Student: How does a small helical binder grip a patch of catechol-2,3-dioxygenase where greasy side chains lie among exposed backbone groups and scattered charges? Here are the sequences.

Target: MKTIEQLRLGVTELHVSSFDRSLPFYTDILGFTILEKTDSTVTLGSNAKEPILLLKEDAQLKEKPDHEPGLYHFAVLLPTRKNLGTWLAHVIKKGYPLIGASDHFFSEAIYLSDPDGIGVEIYADRPQDIWVGEHGELKGGGNSPLDGDGLLQEAADTTWEGLPAGTVMGHLHFHLNPEEADPFYVHTLGFHIRMAPPASLFIAAGVYHHHLAFNAWGRGRKGAIDPRFSGIRSYTLVFPEEADRQSVIERLTKAGTQVNTTGKSSEFVDPFGVLVRLQIEETD

Starting binder: MDEKEIKLQLKLFKVQSKYWPKLDDETKARIRAFFRKNRNIEKLLELLGSDDIEELYFAIIKVVKKLKGEPTEEKIEKIFKKLRS

Tutor: It must cover the greasy parts while giving polar groups partners. The binder's first helix lays Phe13 against target Leu88, Ile92, Leu98, Ala101 and Ile110, and its second brings arginines to target Tyr72, Glu63 and Asp66. All structures and outcomes here are computed, not measured.

Student: Each variant puts swaps into the incumbent, the best binder so far. What does Gln16→Tyr/Ala29→Ile do to affinity?

Tutor: It is predicted to lower it. In the first helix, Tyr16 keeps glutamine's hydrogen bond to the target's Leu98 backbone but loses the one to Ile99, lying against that strand instead. In the second, Ile29 presses on target Asp66, Tyr72 and Trp217. Trading polar pairing for bulk may be costly, but either swap could be responsible.

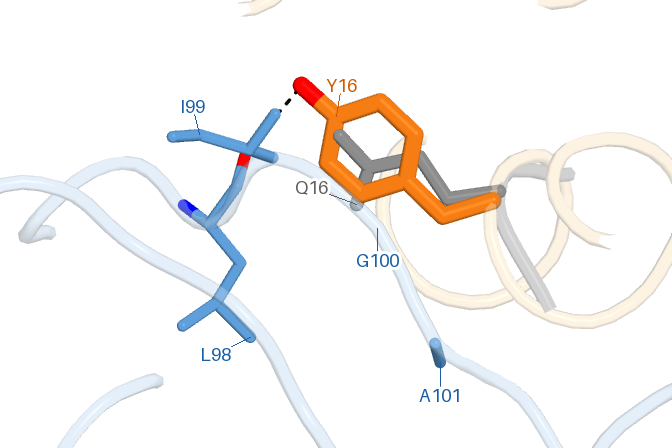
Gln16→Tyr beside target Leu98, Ile99 and Gly100, with the old side chain gray, the new one orange and target residues blue. Here and below, any dashes link polar atoms that lie close in one sampled model; the description keeps to bonds found in a majority of the models.

Student: What happens to binding in the Lys28→Glu/Ala29→Leu variant?

Tutor: It likely goes down. Lys28 only grazed target Asn143, whereas Glu28 hydrogen-bonds to target Tyr72, and Leu29 rests on that ring and Asp66. Added contacts don't explain a decline, though an acid near target Asp66 might be unwelcome.

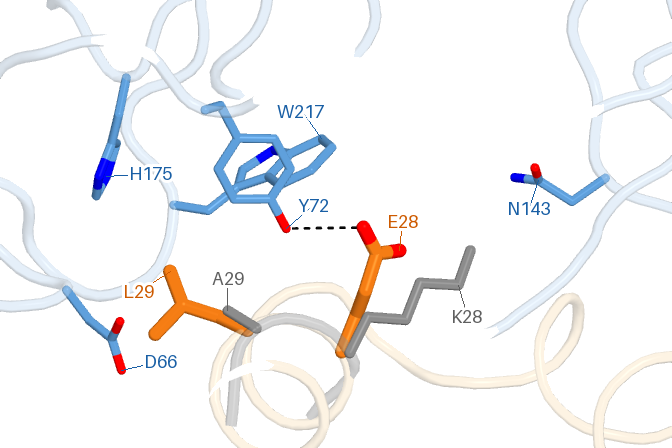
Lys28→Glu/Ala29→Leu near target Asp66, Tyr72 and Asn143.

Student: Could Ser17→Asn/Arg32→Lys boost binding?

Tutor: No, it likely reduces it sharply. Asn17, like serine, bonds to the target's Leu146 backbone, but Lys32 lacks arginine's bond to the Tyr72 backbone. Binder Phe13 also leaves target Ile92 and Ile110, and Gln16 loses its Ile99 bond, suggesting that the first helix sits less well.

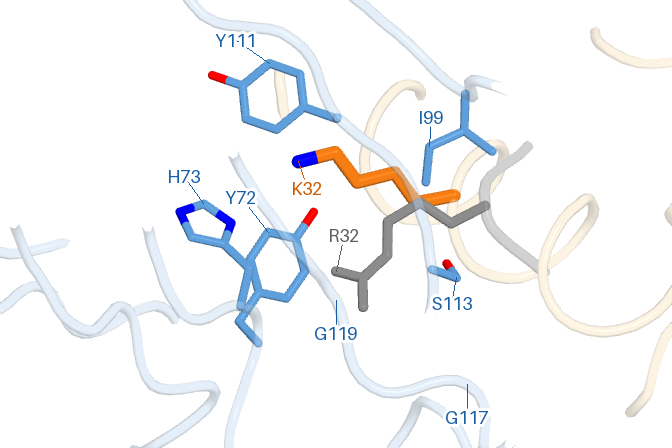
Arg32→Lys among target Tyr72, Ile99 and Tyr111.

Student: Is Asp25→Glu/Arg36→Asn/Arg39→Pro expected to increase affinity?

Tutor: Yes, an increase is expected, and this becomes the incumbent. Glu25 lies on target Trp217 as aspartate did. Asn36 gives up salt bridges to target Glu63 and Asp66, and Pro39 abandons target Tyr96 and Pro97. Those losses don't explain the gain; proline may stiffen its loop, but no swap is tested alone.

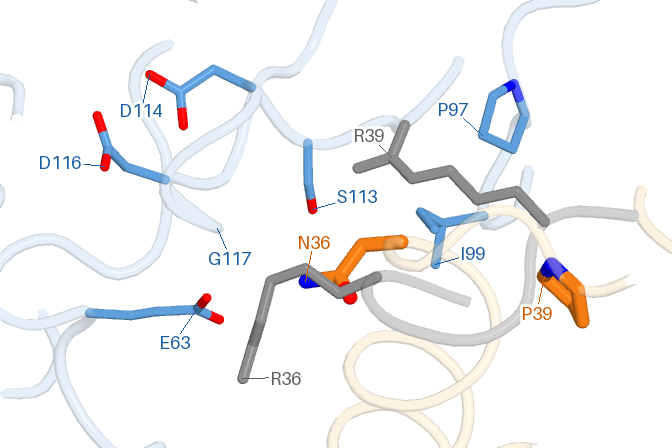
Arg36→Asn/Arg39→Pro near target Glu63, Pro97 and Gly117.

Student: Judge the Ile6→Met/Gln16→Val/Arg32→Asn variant: does binding drop?

Tutor: Yes, the prediction drops. Met6 adds target Ile92 to its contact with Lys93. Val16 touches target Gly100, but its side chain cannot bond to the Leu98 backbone. Shorter Asn32 leaves target Tyr72 and bonds to Ser113. The lost backbone bonds plausibly outweigh the additions.

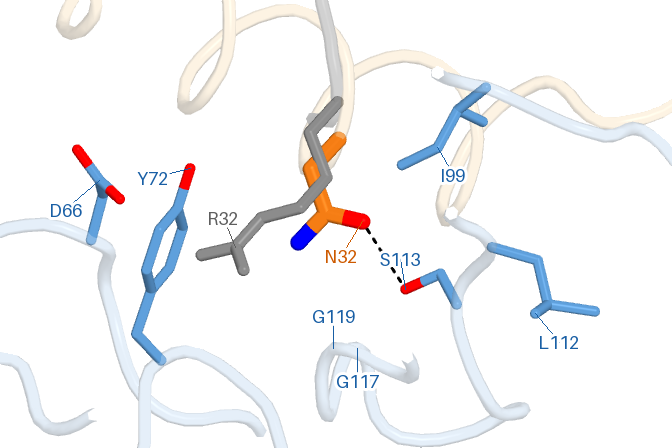
Arg32→Asn near target Tyr72, Ile99 and Ser113.

Student: Is Glu26→Lys/Arg32→Gln/Phe35→Gln deleterious to binding?

Tutor: Yes, severely so in the prediction, which yields no reliable bound arrangement. In the incumbent, Glu26 touches target Gly218, Arg32 bonds to Tyr72, and Phe35 brushes Ile99. Phe35 might support the binder's own fold, but the damage can't be assigned.

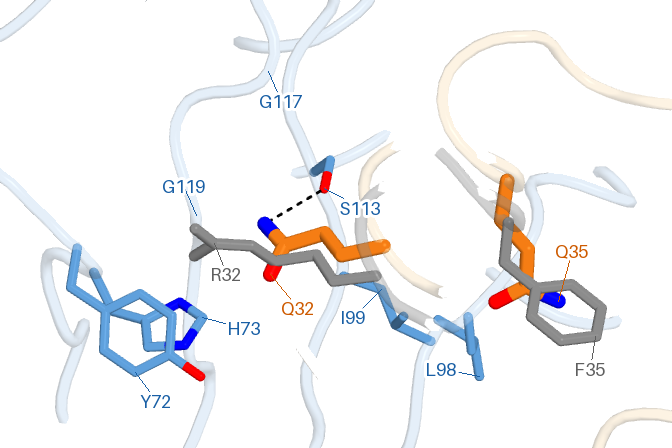
Arg32→Gln/Phe35→Gln near target Tyr72 and Ile99.

Student: What does Glu26→Lys/Ala29→Ser do to affinity?

Tutor: Nothing meaningful; predicted affinity holds steady, and the incumbent stays. Lys26 lets go of target Gly218, while Ser29's hydroxyl bonds to target Asp66. These may cancel or both matter little. Lys26 alone therefore seems unlikely to explain the previous collapse.

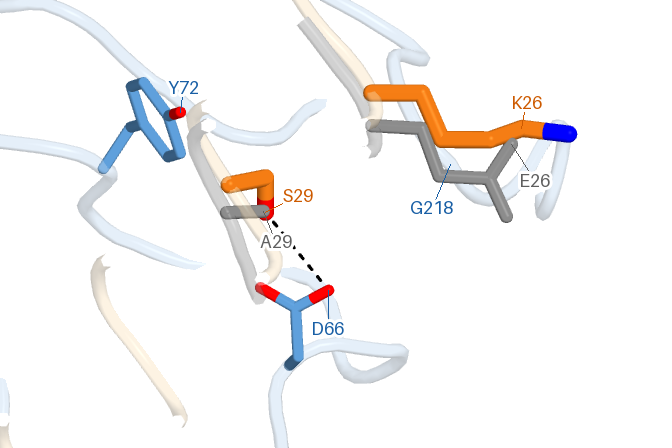
Glu26→Lys/Ala29→Ser near target Asp66, Tyr72 and Gly218.

Student: What happens to binding with Phe13→Ile/Lys14→Glu/Asn38→Asp?

Tutor: It likely falls a long way, and the binder can't be placed with confidence. Isoleucine probably underfills the greasy patch that Phe13 covered. Glu14 puts an acid where lysine skimmed target Asp149, inviting repulsion. Loop residue Asn38 had no lasting target contact.

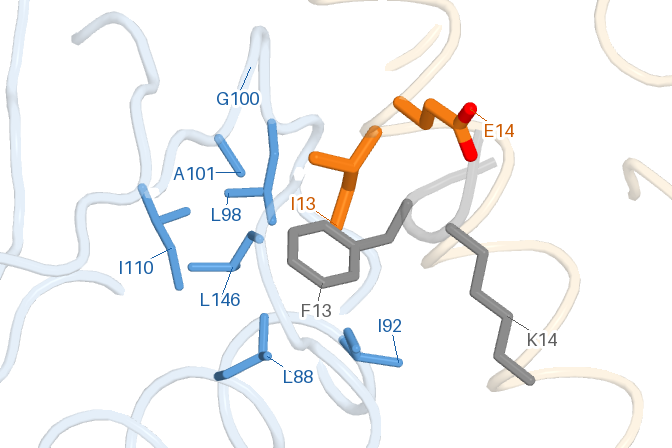
Phe13→Ile/Lys14→Glu near target Leu88, Ile92, Leu98 and Ile110.

Student: Could Leu10→Tyr/Lys14→Gln/Ile31→Gln boost binding?

Tutor: No, it likely weakens it greatly, again with no dependable placement. Leu10 sat against target Ile92, where tyrosine may be too large, and Gln14 removes a positive charge near target Asp149. Ile31 had no regular target contact, so glutamine there might instead disturb the binder's own packing.

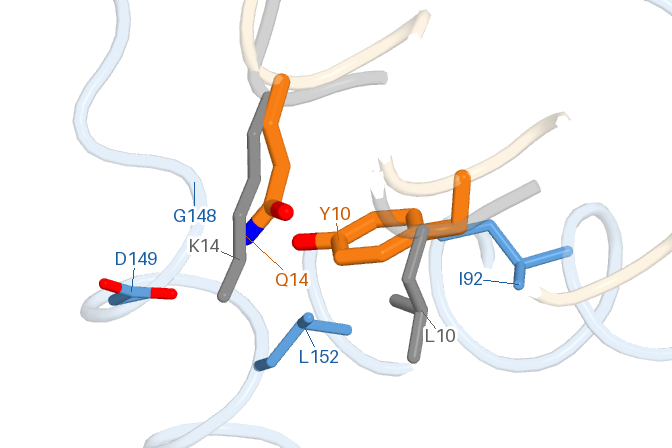
Leu10→Tyr/Lys14→Gln, laid onto the incumbent's pose, near target Ile92 and Asp149.

Student: Is Phe13→Asp/Lys18→Arg expected to increase affinity?

Tutor: No; a large decrease is expected, with no trustworthy complex. Lys18 merely grazed target Pro145, and arginine keeps its charge. Aspartate is the likelier cause, since burying an acid among the target's leucines and isoleucines strips away water without supplying a partner.

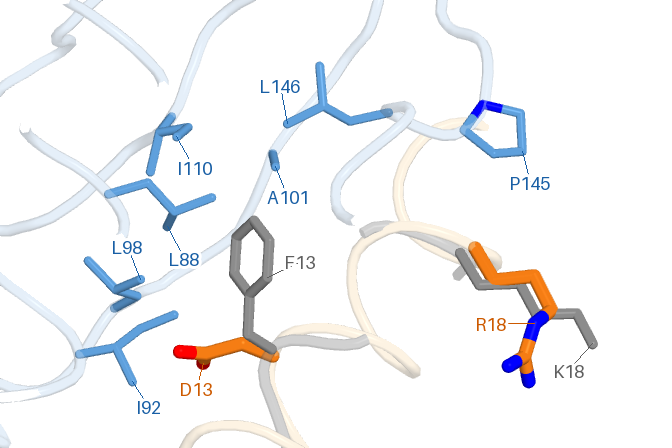
Phe13→Asp/Lys18→Arg, laid onto the incumbent's pose, near target Leu88, Leu98, Ile110 and Pro145.

Student: Judge Gln9→Arg/Phe13→Ile: does binding drop?

Tutor: Yes, it is predicted to drop steeply. Gln9 bonded to the target's Tyr96 backbone; Arg9 bonds to Gly95's and lies along Pro97. Ile13 still touches target Ile92 and Leu98 but misses Leu88, Ala101 and Ile110, which suggests that greasiness without the ring's reach is insufficient.

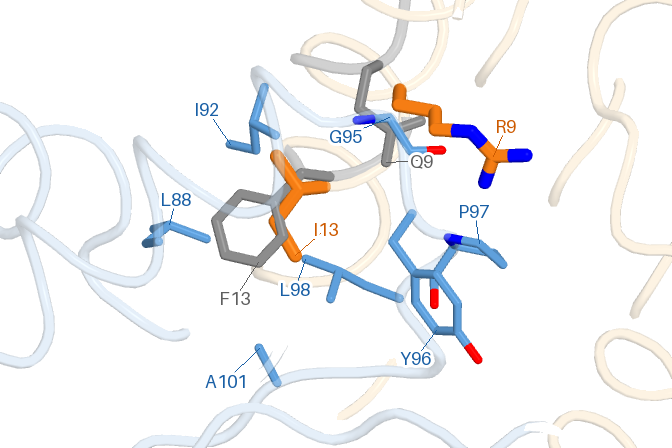
Gln9→Arg/Phe13→Ile near target Leu88, Ile92, Gly95 and Leu98.

Student: Is Phe13→Arg/Glu25→Gln deleterious?

Tutor: Yes, heavily, by prediction; no convincing complex emerges. Gln25 is close in shape to the glutamate that lay on target Trp217. Arginine has length, but brings a charge to Phe13's nonpolar patch, so it is the stronger suspect.

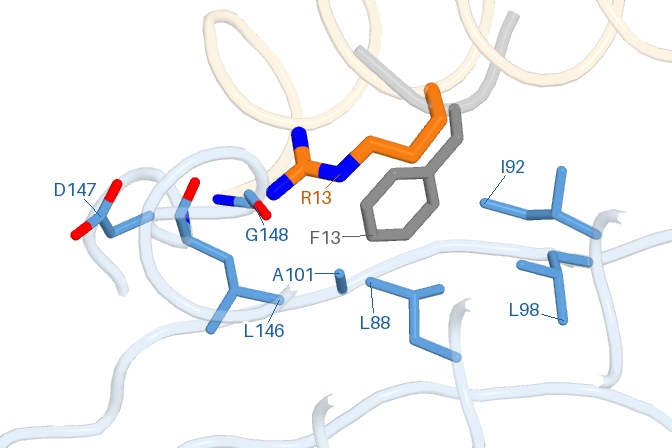
Phe13→Arg, laid onto the incumbent's pose, near target Leu88, Ile92 and Leu98.

Student: What does Trp20→Tyr/Asn36→Arg do to affinity?

Tutor: It raises the predicted affinity, making this the incumbent. Tyr20 keeps tryptophan's contacts along target Ile99, Gly100 and Ala101 and adds Tyr111. Where Asn36 hardly reached the target, restored Arg36 forms a salt bridge with Glu63 and hydrogen bonds to Ser113 and the Pro115 backbone. Either swap may help, and the earlier gain may have come despite losing this arginine.

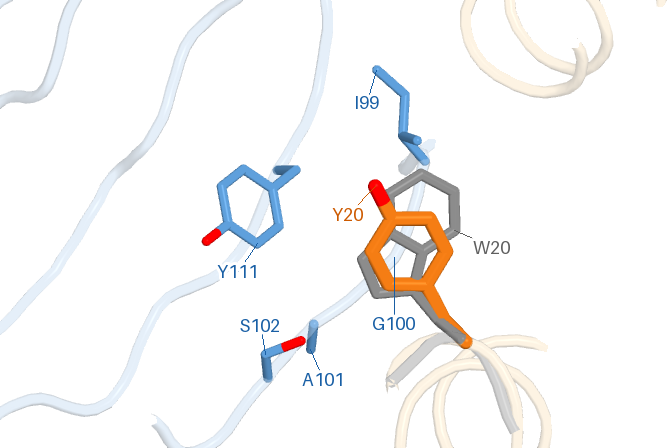
Trp20→Tyr against target Ile99, Gly100, Ala101 and Tyr111.

Student: What happens to binding with Ala29→Leu/Ile31→Leu?

Tutor: It likely stays put, and so does the incumbent. Leu29 settles on target Asp66 and Tyr72, while Leu31, like isoleucine, just skims target Ile99. Meanwhile binder Pro21, Lys28 and Arg36 lose contacts with target Pro145, Asn143 and Ser113 respectively, perhaps offsetting the added packing.

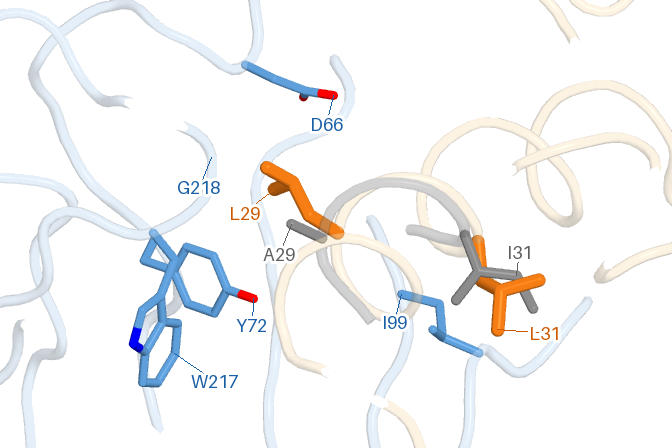
Ala29→Leu/Ile31→Leu near target Asp66, Tyr72 and Ile99.

Student: Could Gln9→Arg/Ala29→Leu/Arg32→Lys boost binding?

Tutor: No, it likely stays level, so these swaps aren't kept. Arg9 preserves glutamine's current bond to the target's Gly95 backbone and adds Pro97. Leu29 again meets target Asp66 and Tyr72. Lys32 trades the Tyr72 backbone for Gly117's, and binder Arg36 loses its Ser113 bond. With Arg9 and Lys32 tolerated here, suspicion for their earlier setbacks shifts toward Ile13 and Asn17, though the backgrounds differ.

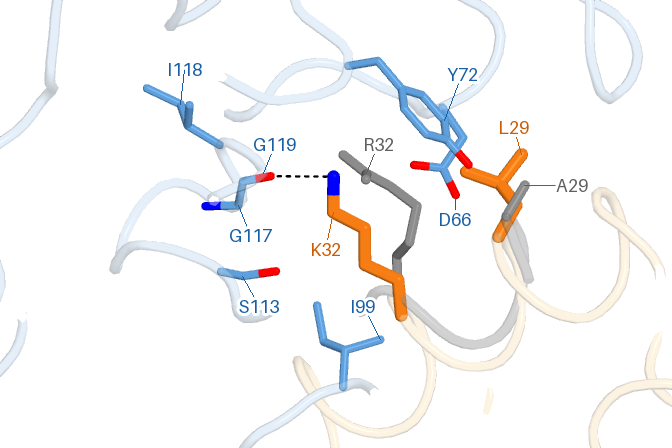
Ala29→Leu/Arg32→Lys near target Asp66, Tyr72, Ile99 and Gly117.

Student: Which design comes out best?

Tutor: The one carrying Trp20→Tyr/Asp25→Glu/Arg39→Pro, with Arg36 back in place. It has a confidently modelled interface and better predicted binding than the start.

Final binder: MDEKEIKLQLKLFKVQSKYYPKLDEETKARIRAFFRKNPNIEKLLELLGSDDIEELYFAIIKVVKKLKGEPTEEKIEKIFKKLRS

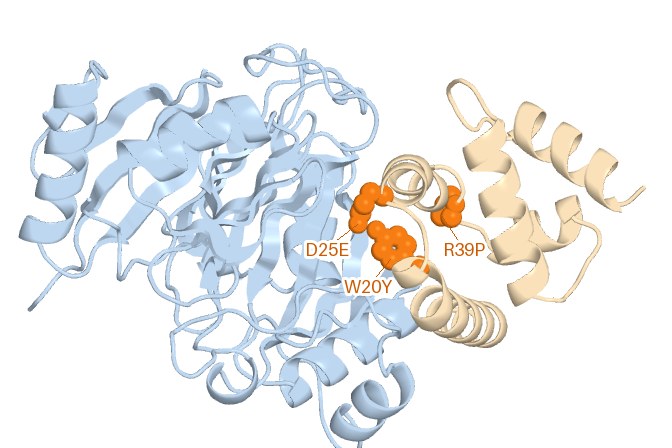
The whole final complex, with the target pale blue, the binder pale orange and side chains that differ from the start as orange spheres.

Student: So what does this target want from a binder?

Tutor: The predictions favor Phe13's ring on the target's greasy patch, with Leu10 beside target Ile92. They favor Gln16 and Ser17 pairing with the target backbone at Leu98 and Leu146, and an aromatic at binder position 20 along the Ile99 strand, tyrosine in the best design. On the second helix, they favor long, positive side chains: Arg32 at target Tyr72, with lysine tolerated in one setting, and probably Arg36 at target Glu63. Glu25 and Pro39 accompany a gain without separate credit, and extra bulk at binder position 29 brings no evident benefit.

They argue against smaller or charged residues at binder position 13, neutral amides at 32, and giving up Gln16 or Lys14's charge near target Asp149. Because swaps always come together, each preference remains an inference.